Researcher: The only aromatic residue at this site is a phenylalanine, set among small and aliphatic side chains on the helices of a PIN domain-containing protein from Gammaproteobacteria.

The target is: MIHFDTNALIALPHWARAGHPLVKRVVQGEAAAVCAAVWYEYLLGPLADGESELAHAFLSGRVEPMLEEDAVLGAELFNAAGRRRTLRTDALIAAAAIRAGADFVTLNVTDFQPFVVHGLRLVPASLA

The starting nanobody is: EVQLVESGGGLVQAGGSLRLSCVASGITVRDYIMAWYRQPPGNERDWVATIIDDFTYYADSVKGRFTVSRDNAKNTLYLQMNSLEPEDTATYYCWDKRNNIWGQGTLVTVSS

Backbone model:
């Protein structure tokens, strides 16, 4: 199972064209998903025609709901990381990825690094 | 109800060509990850090719010989197989990743 951050999902058309290792995992059958907070953020940006349809197809429609337990863990992650305002949403996204037991892909490794000690599995975008 | 129906398999001599078809109902092939797999006699299913949107991906063993494509108007997935070898002998299946639905398979036999 792979969970994508918003910026990784934006990079998807480039990764698909390049045959990126994470794309190869998904096209060979591995599940790909996002949490609803990521999907919301993705849809807010300007998107080219067909871009959101490609992303949705790539995910096989896996947009996971946010649950009460994500709020609980997300708050714990946020507080443990020093309550930095810029991590509020990232902590919720990380909590959802941890609950799914997923490999988490982001281009903003620095913001998610504090959550690794709490169970987040970061996969660098440059590696599978 | 999602259904996938493969056709176009048969007996062919080495070096020959075949085109397999997979007609879908209950889904739009354009909007889904669709793939071809094959199961050689007595072996596990092996990945052959995948199409998503306009992007195509191939197993190393078939690169340059096989081409996956689709016709959205006919809701049909194709596998063009050229330069066939005896090791390509298998039952070929199409797969809808989102619903985890397989077709019934079509047998390809490549004789030397």
């Amino acid at each position: 199972m792979i969970h994508f951050d918003t910026n990784a999902l934006i990079a998807l058309p480039h990764w698909a064209r390049a045959g990126h290792p994470l794309v190869k995992r998904v096209v060979q059958g591995e599940a790909a998903a996002v949490c609803a907070a990521v999907w919301y953020e993705y849809l807010l940006g300007p998107l080219a025609d067909g871009e959101s349809e490609l992303a949705h197809a790539f995910l096989s429609g896996r947009v996971e709901p946010m649950l009460e337990e994500d709020a609980v863990l997300g708050a714990e992650l946020f507080n443990a990381a020093g309550r930095r305002r810029t991590l509020r949403t990232d902590a919720l996204i990380a909590a959802a990825a941890i609950r799914a037991g997923a490999d988490f892909v982001t281009l903003n490794v620095t913001d998610f690094q504090p959550f690794v000690v709490h169970g987040l599995r970061l996969v660098p975008a440059s590696l599978a | 109800e999602v259904q996938l129906v493969e056709s176009g398999g048969g007996l062919v001599q080495a070096g020959g060509s075949l085109r397999l078809s997979c007609v879908a109902s209950g889904i739009t092939v354009r909007d889904y990850i669709m793939a071809w797999y094959r199961q050689p006699p007595g072996n596990e299913r092996d990945w052959v090719a995948t199409i998503i949107d306009d992007f195509t991906y191939y197993a190393d063993s078939v690169k340059g010989r096989f081409t996956v494509s689709r016709d959205n108007a006919k809701n049909t997935l194709y596998l063009q197989m050229n330069s066939l070898e005896p090791e390509d002998t298998a039952t070929y299946y199409c797969w809808d990743k989102r619903n985890n639905i397989w077709g019934q398979g079509t047998l390809v036999t490549v004789s030397s």

Modeller: All structures and binding effects here are computed, not measured. Numbering runs sequentially along each chain, without an antibody scheme, and every mutation is in the nanobody.

Researcher: What does Arg98Lys do, in CDR3?

Modeller: It is expected to hurt. Arg98 rests against target Ser60. Lysine keeps the charge, but the variant has no reliable placement, so the reason is unclear.

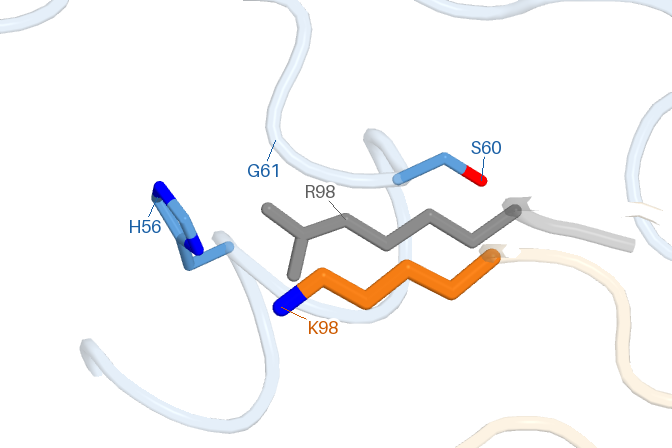
Arg98Lys near target His56, Ser60 and Gly61, with the old side chain gray, the new one orange and target residues blue. Only one of the repeated predictions is pictured each time, with dashes for its possible hydrogen bonds; the text goes by what most predictions agree on, which may be fewer bonds.

Researcher: And Phe55Tyr + Arg98Asn?

Modeller: The pair is expected to hurt. Phe55, in CDR2, lies against target Ala16, Arg17 and Leu54. Tyrosine adds a hydroxyl there, while asparagine shortens and neutralizes position 98. The docking becomes uncertain, and either could be responsible.

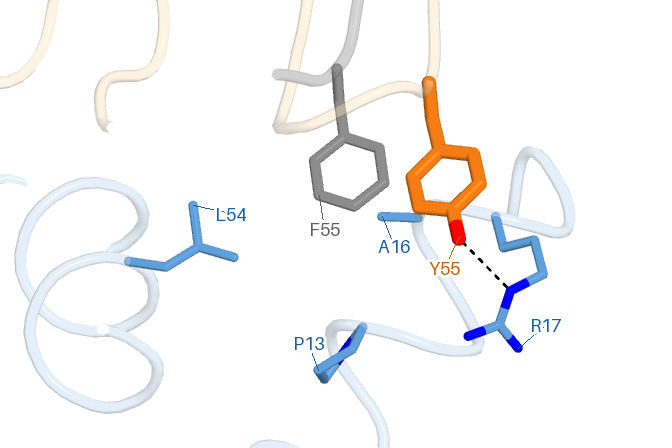
Phe55Tyr with target Pro13, Ala16, Arg17 and Leu54.

Researcher: What about Tyr57Ser, also in CDR2?

Modeller: Expect it to hurt. Tyr57 hydrogen-bonds to the backbone of target Ala16 and covers target Val23 and Val27. No dependable pose emerges with serine, which is probably too short for either job.

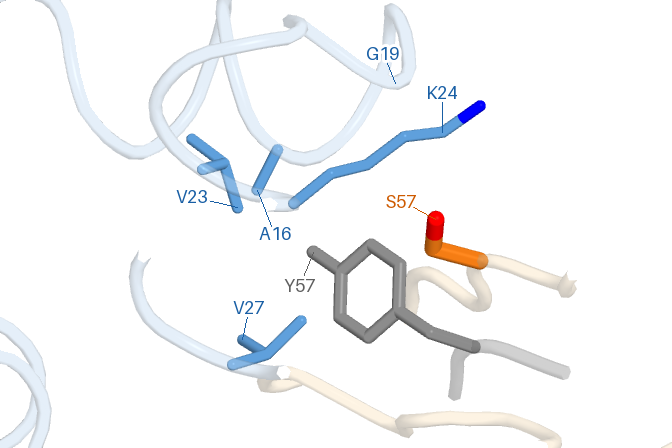
Tyr57Ser with target Ala16, Val23 and Val27.

Researcher: How does Phe55Asp fare?

Modeller: It is expected to hurt badly, leaving the pose unresolved. Target Arg17 might seem a partner for aspartate, but losing the ring against target Ala16 and Leu54 probably matters more.

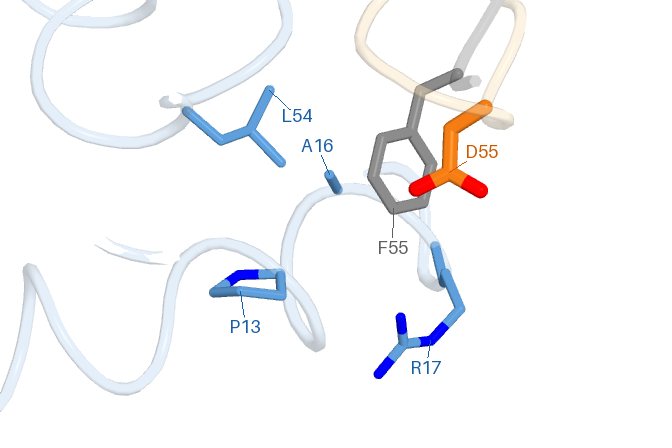
Phe55Asp with target Ala16, Arg17 and Leu54.

Researcher: Ile33Met + Tyr57Asp?

Modeller: Together they are expected to hurt. Ile33, in CDR1, only grazes target Val26, Ala57 and Ser60. Removing the nanobody's Tyr57 ring is a plausible cause, but the mutations come together and yield no trustworthy complex.

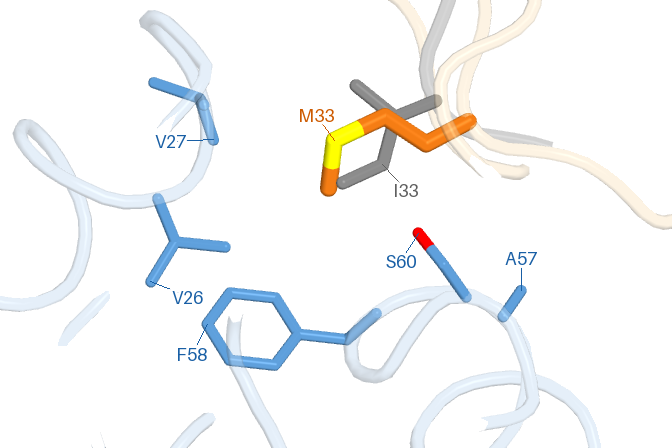
Ile33Met with target Val26, Ala57 and Ser60.

Researcher: What happens with Ile33Phe + Thr50Trp?

Modeller: This variant is expected to hurt a great deal. Thr50, in CDR2, sits against target Val27 and hydrogen-bonds to its backbone. Tryptophan removes that hydroxyl, and both new rings may crowd the interface, though the placement is too uncertain to tell.

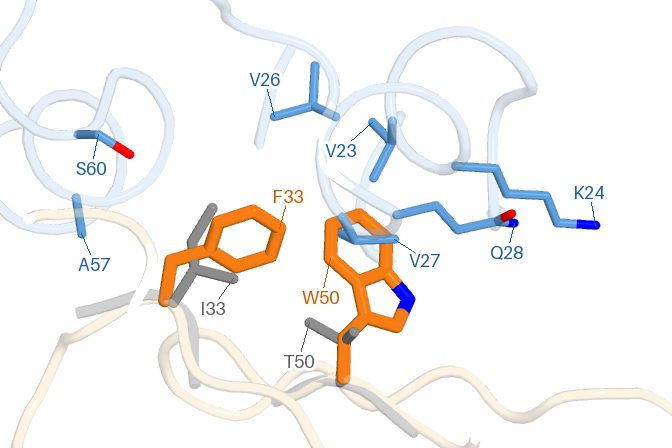
Ile33Phe + Thr50Trp laid onto the earlier design's pose, near target Val26, Val27 and Gln28.

Researcher: And Asp53Val + Arg98Lys?

Modeller: That combination is expected to help, and it becomes the best design so far. The contacts persist: CDR2 position 53 against target Leu54, position 98 against target Ser60. Valine plausibly suits a leucine neighbour better than a carboxylate does. Lys98 alone is unfavorable, but without Val53 alone, its effect cannot be separated from the pairing.

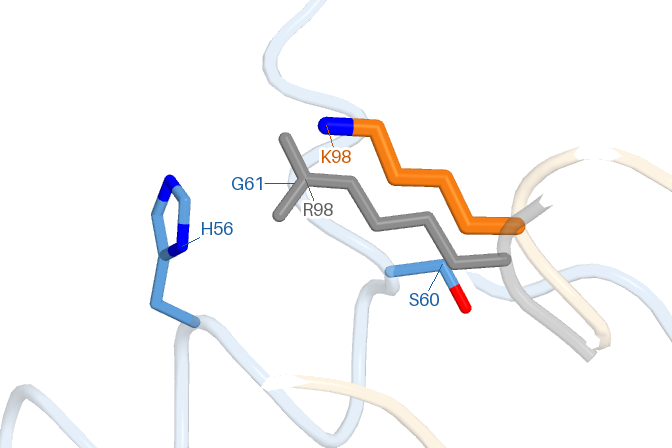
Arg98Lys with target His56, Ser60 and Gly61.

Researcher: What does Lys97Gln do in CDR3?

Modeller: It is expected to help, and is carried forward. Lys97 lies against target Val26 and Gly29 and hydrogen-bonds to the backbone of target Glu30. Glutamine gives up that packing but keeps the bond, adding one to target Ser60 and another, through its own backbone, to target Arg62. A neutral amide may also relieve repulsion from that arginine.

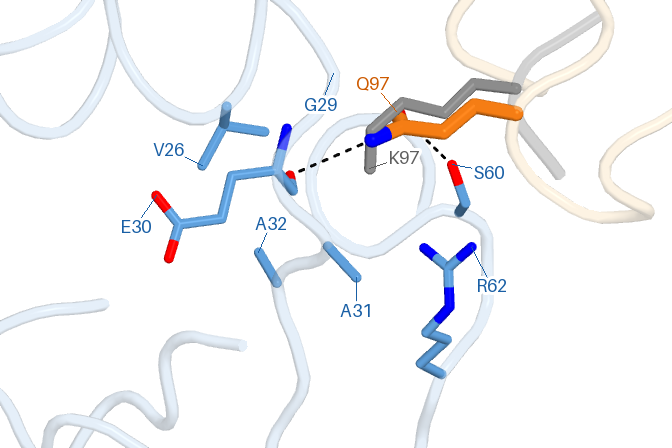
Lys97Gln with target Val26, Glu30, Ser60 and Arg62.

Researcher: How about Thr28Ile + Asp31Lys, in CDR1?

Modeller: These are expected to help greatly, and both stay. Position 28 has no lasting target contact before or after, and position 31 only brushes target Ala57. However, the nanobody's Arg30 gains a salt bridge to target Glu53. The loop may settle differently, or its more positive charge may suit that glutamate; neither mutation can be singled out.

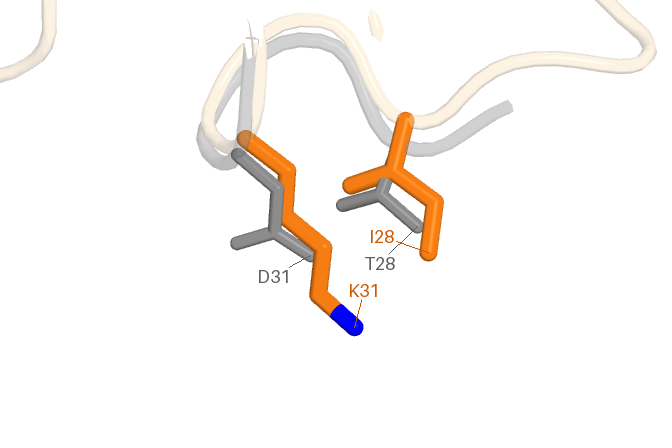
Thr28Ile + Asp31Lys, with no target residue close enough to be drawn.

Researcher: Gln97Gly + Lys98Val?

Modeller: They are expected to hurt severely. Glycine loses Gln97's hydrogen bonds to target Ser60 and the backbone of target Val26 and Glu30, leaving a backbone bond to target Arg62. Val98 still meets target Ser60. The nanobody's Arg30 salt bridge disappears, and its Ile33 shifts from target Phe58 to Val26. Losing the amide is a likely contributor, though it is not isolated.

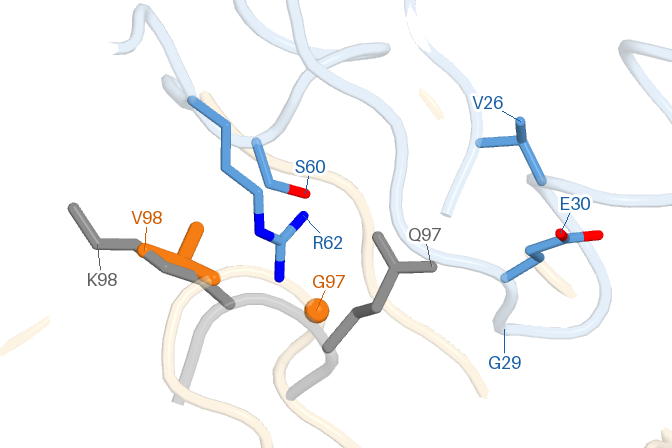
Gln97Gly + Lys98Val with target Val26, Glu30, Ser60 and Arg62.

Researcher: What about Arg30Ile?

Modeller: It is expected to make little difference, and is not kept. The salt bridge to target Glu53 gives way to a glancing contact with target Ala57. That bridge therefore seems dispensable, and is a poor explanation for the earlier CDR1 gain.

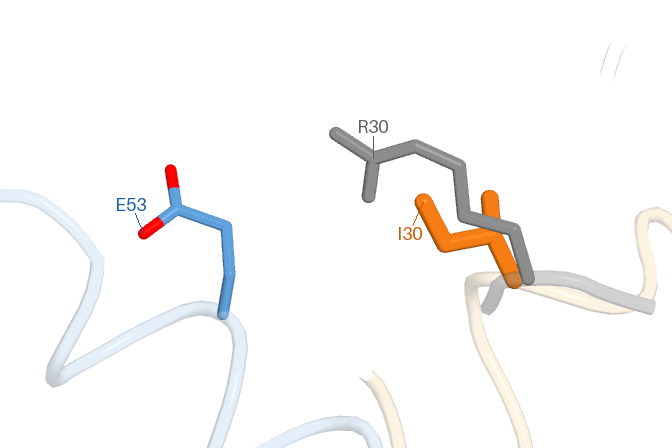
Arg30Ile with target Glu53.

Researcher: And Ile52Leu, in CDR2?

Modeller: Leucine is expected to help, giving a new best design so far. Ile52 contacts target Val27, Ala57 and Phe58; Leu52 keeps the latter pair and exchanges Val27 for target Leu54. Branching farther from the backbone may fit this nonpolar patch better, even though the nanobody's framework Trp47 stops packing against target Val27.

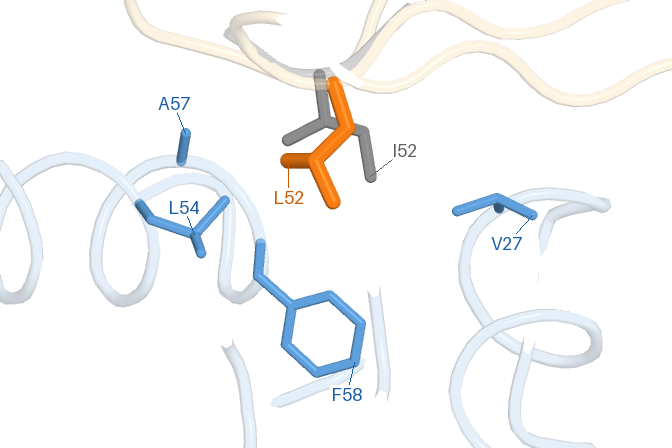
Ile52Leu with target Val27, Leu54, Ala57 and Phe58.

Researcher: How does Tyr57Thr compare?

Modeller: It is expected to hurt badly, and no credible pose results. Like serine, threonine has a hydroxyl but probably cannot reach the backbone of target Ala16 while covering target Val23 and Val27.

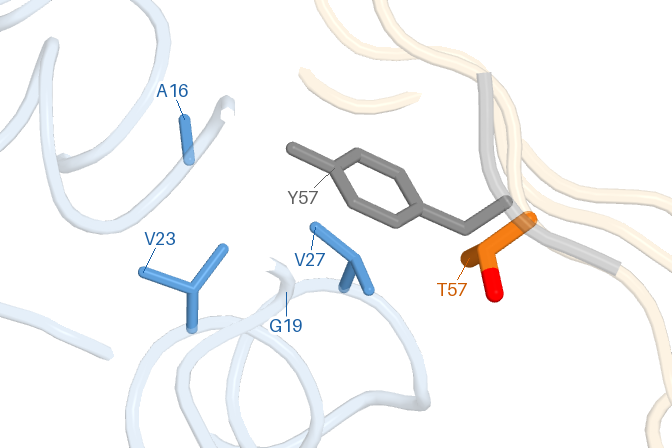
Tyr57Thr with target Ala16, Val23 and Val27.

Researcher: Val53Pro?

Modeller: Proline is expected to hurt. It keeps valine's contact with target Leu54 and adds target Ala57, so the contacts do not explain the loss. Its ring may constrain CDR2 unfavorably.

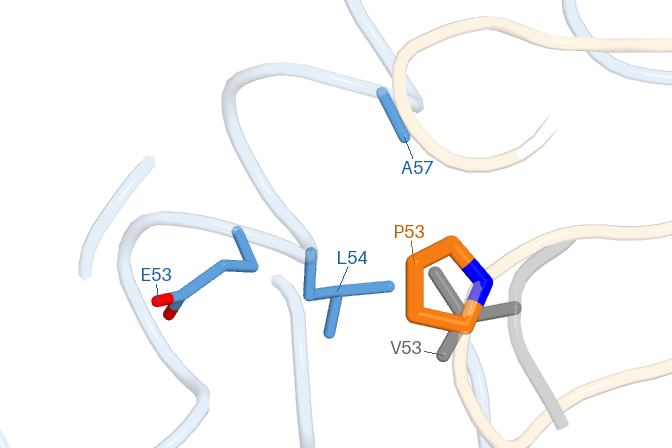
Val53Pro with target Glu53, Leu54 and Ala57.

Researcher: What comes of Tyr32Thr + Thr50Gln?

Modeller: Expect them to hurt considerably. Tyr32, in CDR1, leans on target Ser60, and Thr50 bonds to the backbone of target Val27. One side chain shrinks and the other lengthens, and with the complex poorly defined, the blame cannot be divided.

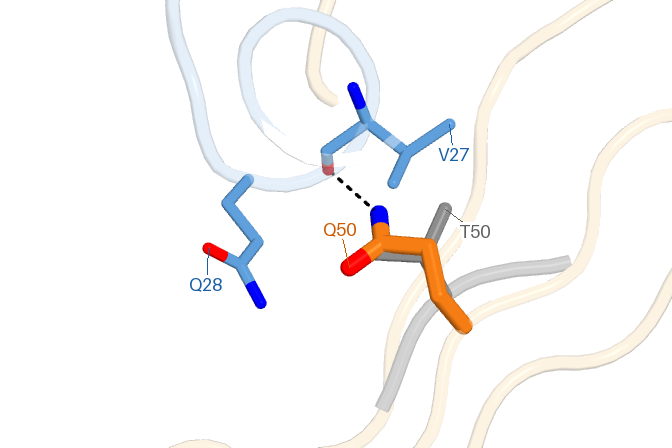
Thr50Gln with target Val27 and Gln28.

Researcher: And Tyr32Phe + Tyr57Gln?

Modeller: These are expected to hurt greatly, with no convincing placement. Phe32 retains the ring that meets target Ser60, whereas Gln57 lacks one to cover the target's valines. That fits the other losses at position 57, although the missing Tyr32 hydroxyl could also matter.

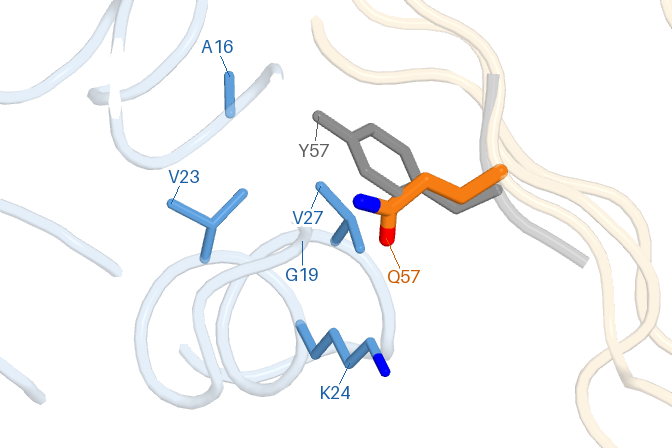
Tyr57Gln with target Ala16, Val23 and Val27.

Researcher: What does Thr50Ile do?

Modeller: It is expected to hurt sharply. Isoleucine packs against target Val27 and Gln28 but cannot make threonine's hydrogen bond. The nanobody's Ile33 and Leu52 gain contact with target Val27, while its Trp47 loses both the bond to that residue's backbone and contact with target Gln28. Its Gln97 also loses the bond to target Arg62. Extra nonpolar contact apparently cannot compensate.

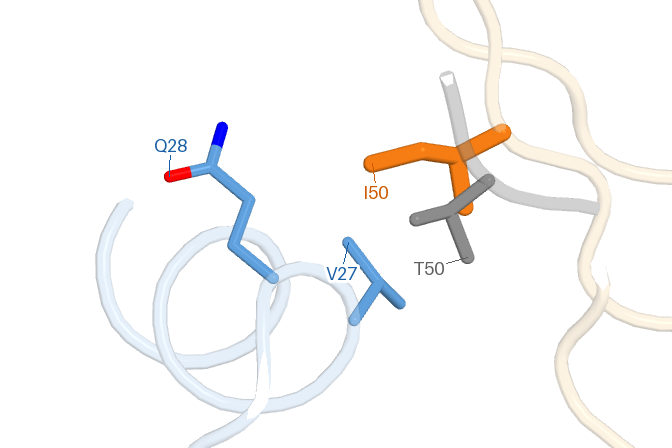
Thr50Ile with target Val27 and Gln28.

Researcher: Which design is best overall?

Modeller: The one carrying Thr28Ile + Asp31Lys + Ile52Leu + Asp53Val + Lys97Gln + Arg98Lys. It is predicted to bind far better than the start, with a confidently modelled interface.

Its sequence is: EVQLVESGGGLVQAGGSLRLSCVASGIIVRKYIMAWYRQPPGNERDWVATILVDFTYYADSVKGRFTVSRDNAKNTLYLQMNSLEPEDTATYYCWDQKNNIWGQGTLVTVSS

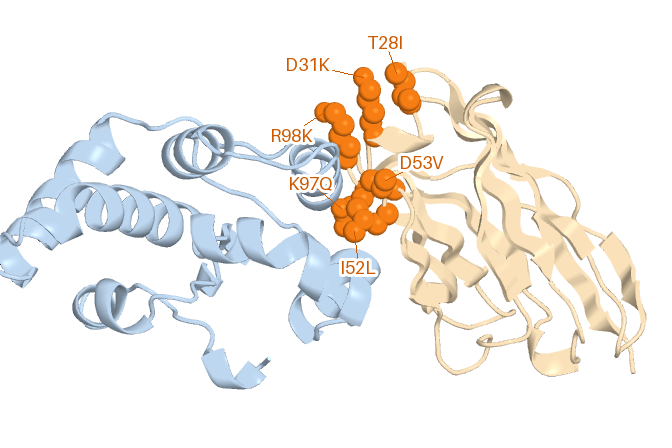
The final complex, with the target pale blue, the nanobody pale orange and side chains that differ from the start as orange spheres.

Researcher: So what does this target want from a binder?

Modeller: The predictions favor nonpolar packing supported by hydrogen bonds to the target's backbone. In CDR2, that means Leu52 against target Leu54, Ala57 and Phe58, with Val53 and the Phe55 ring also on target Leu54. Tyr57 spans the target's valines to reach its Ala16 backbone, and small, polar Thr50 bonds to its Val27 backbone.

In CDR3, they favor a neutral amide at 97, bonding around target Glu30 and Ser60. In CDR1, Ile28 and Lys31 are favored as a pair, while the Arg30 salt bridge appears optional. The nanobody's Tyr37, Trp47 and Trp95 also meet the target around Val27 to Gly29, though none is varied.

The predictions argue against losing the ring at 55 or 57, larger side chains at 50, proline at 53, and positive charge at 97 beside target Arg62.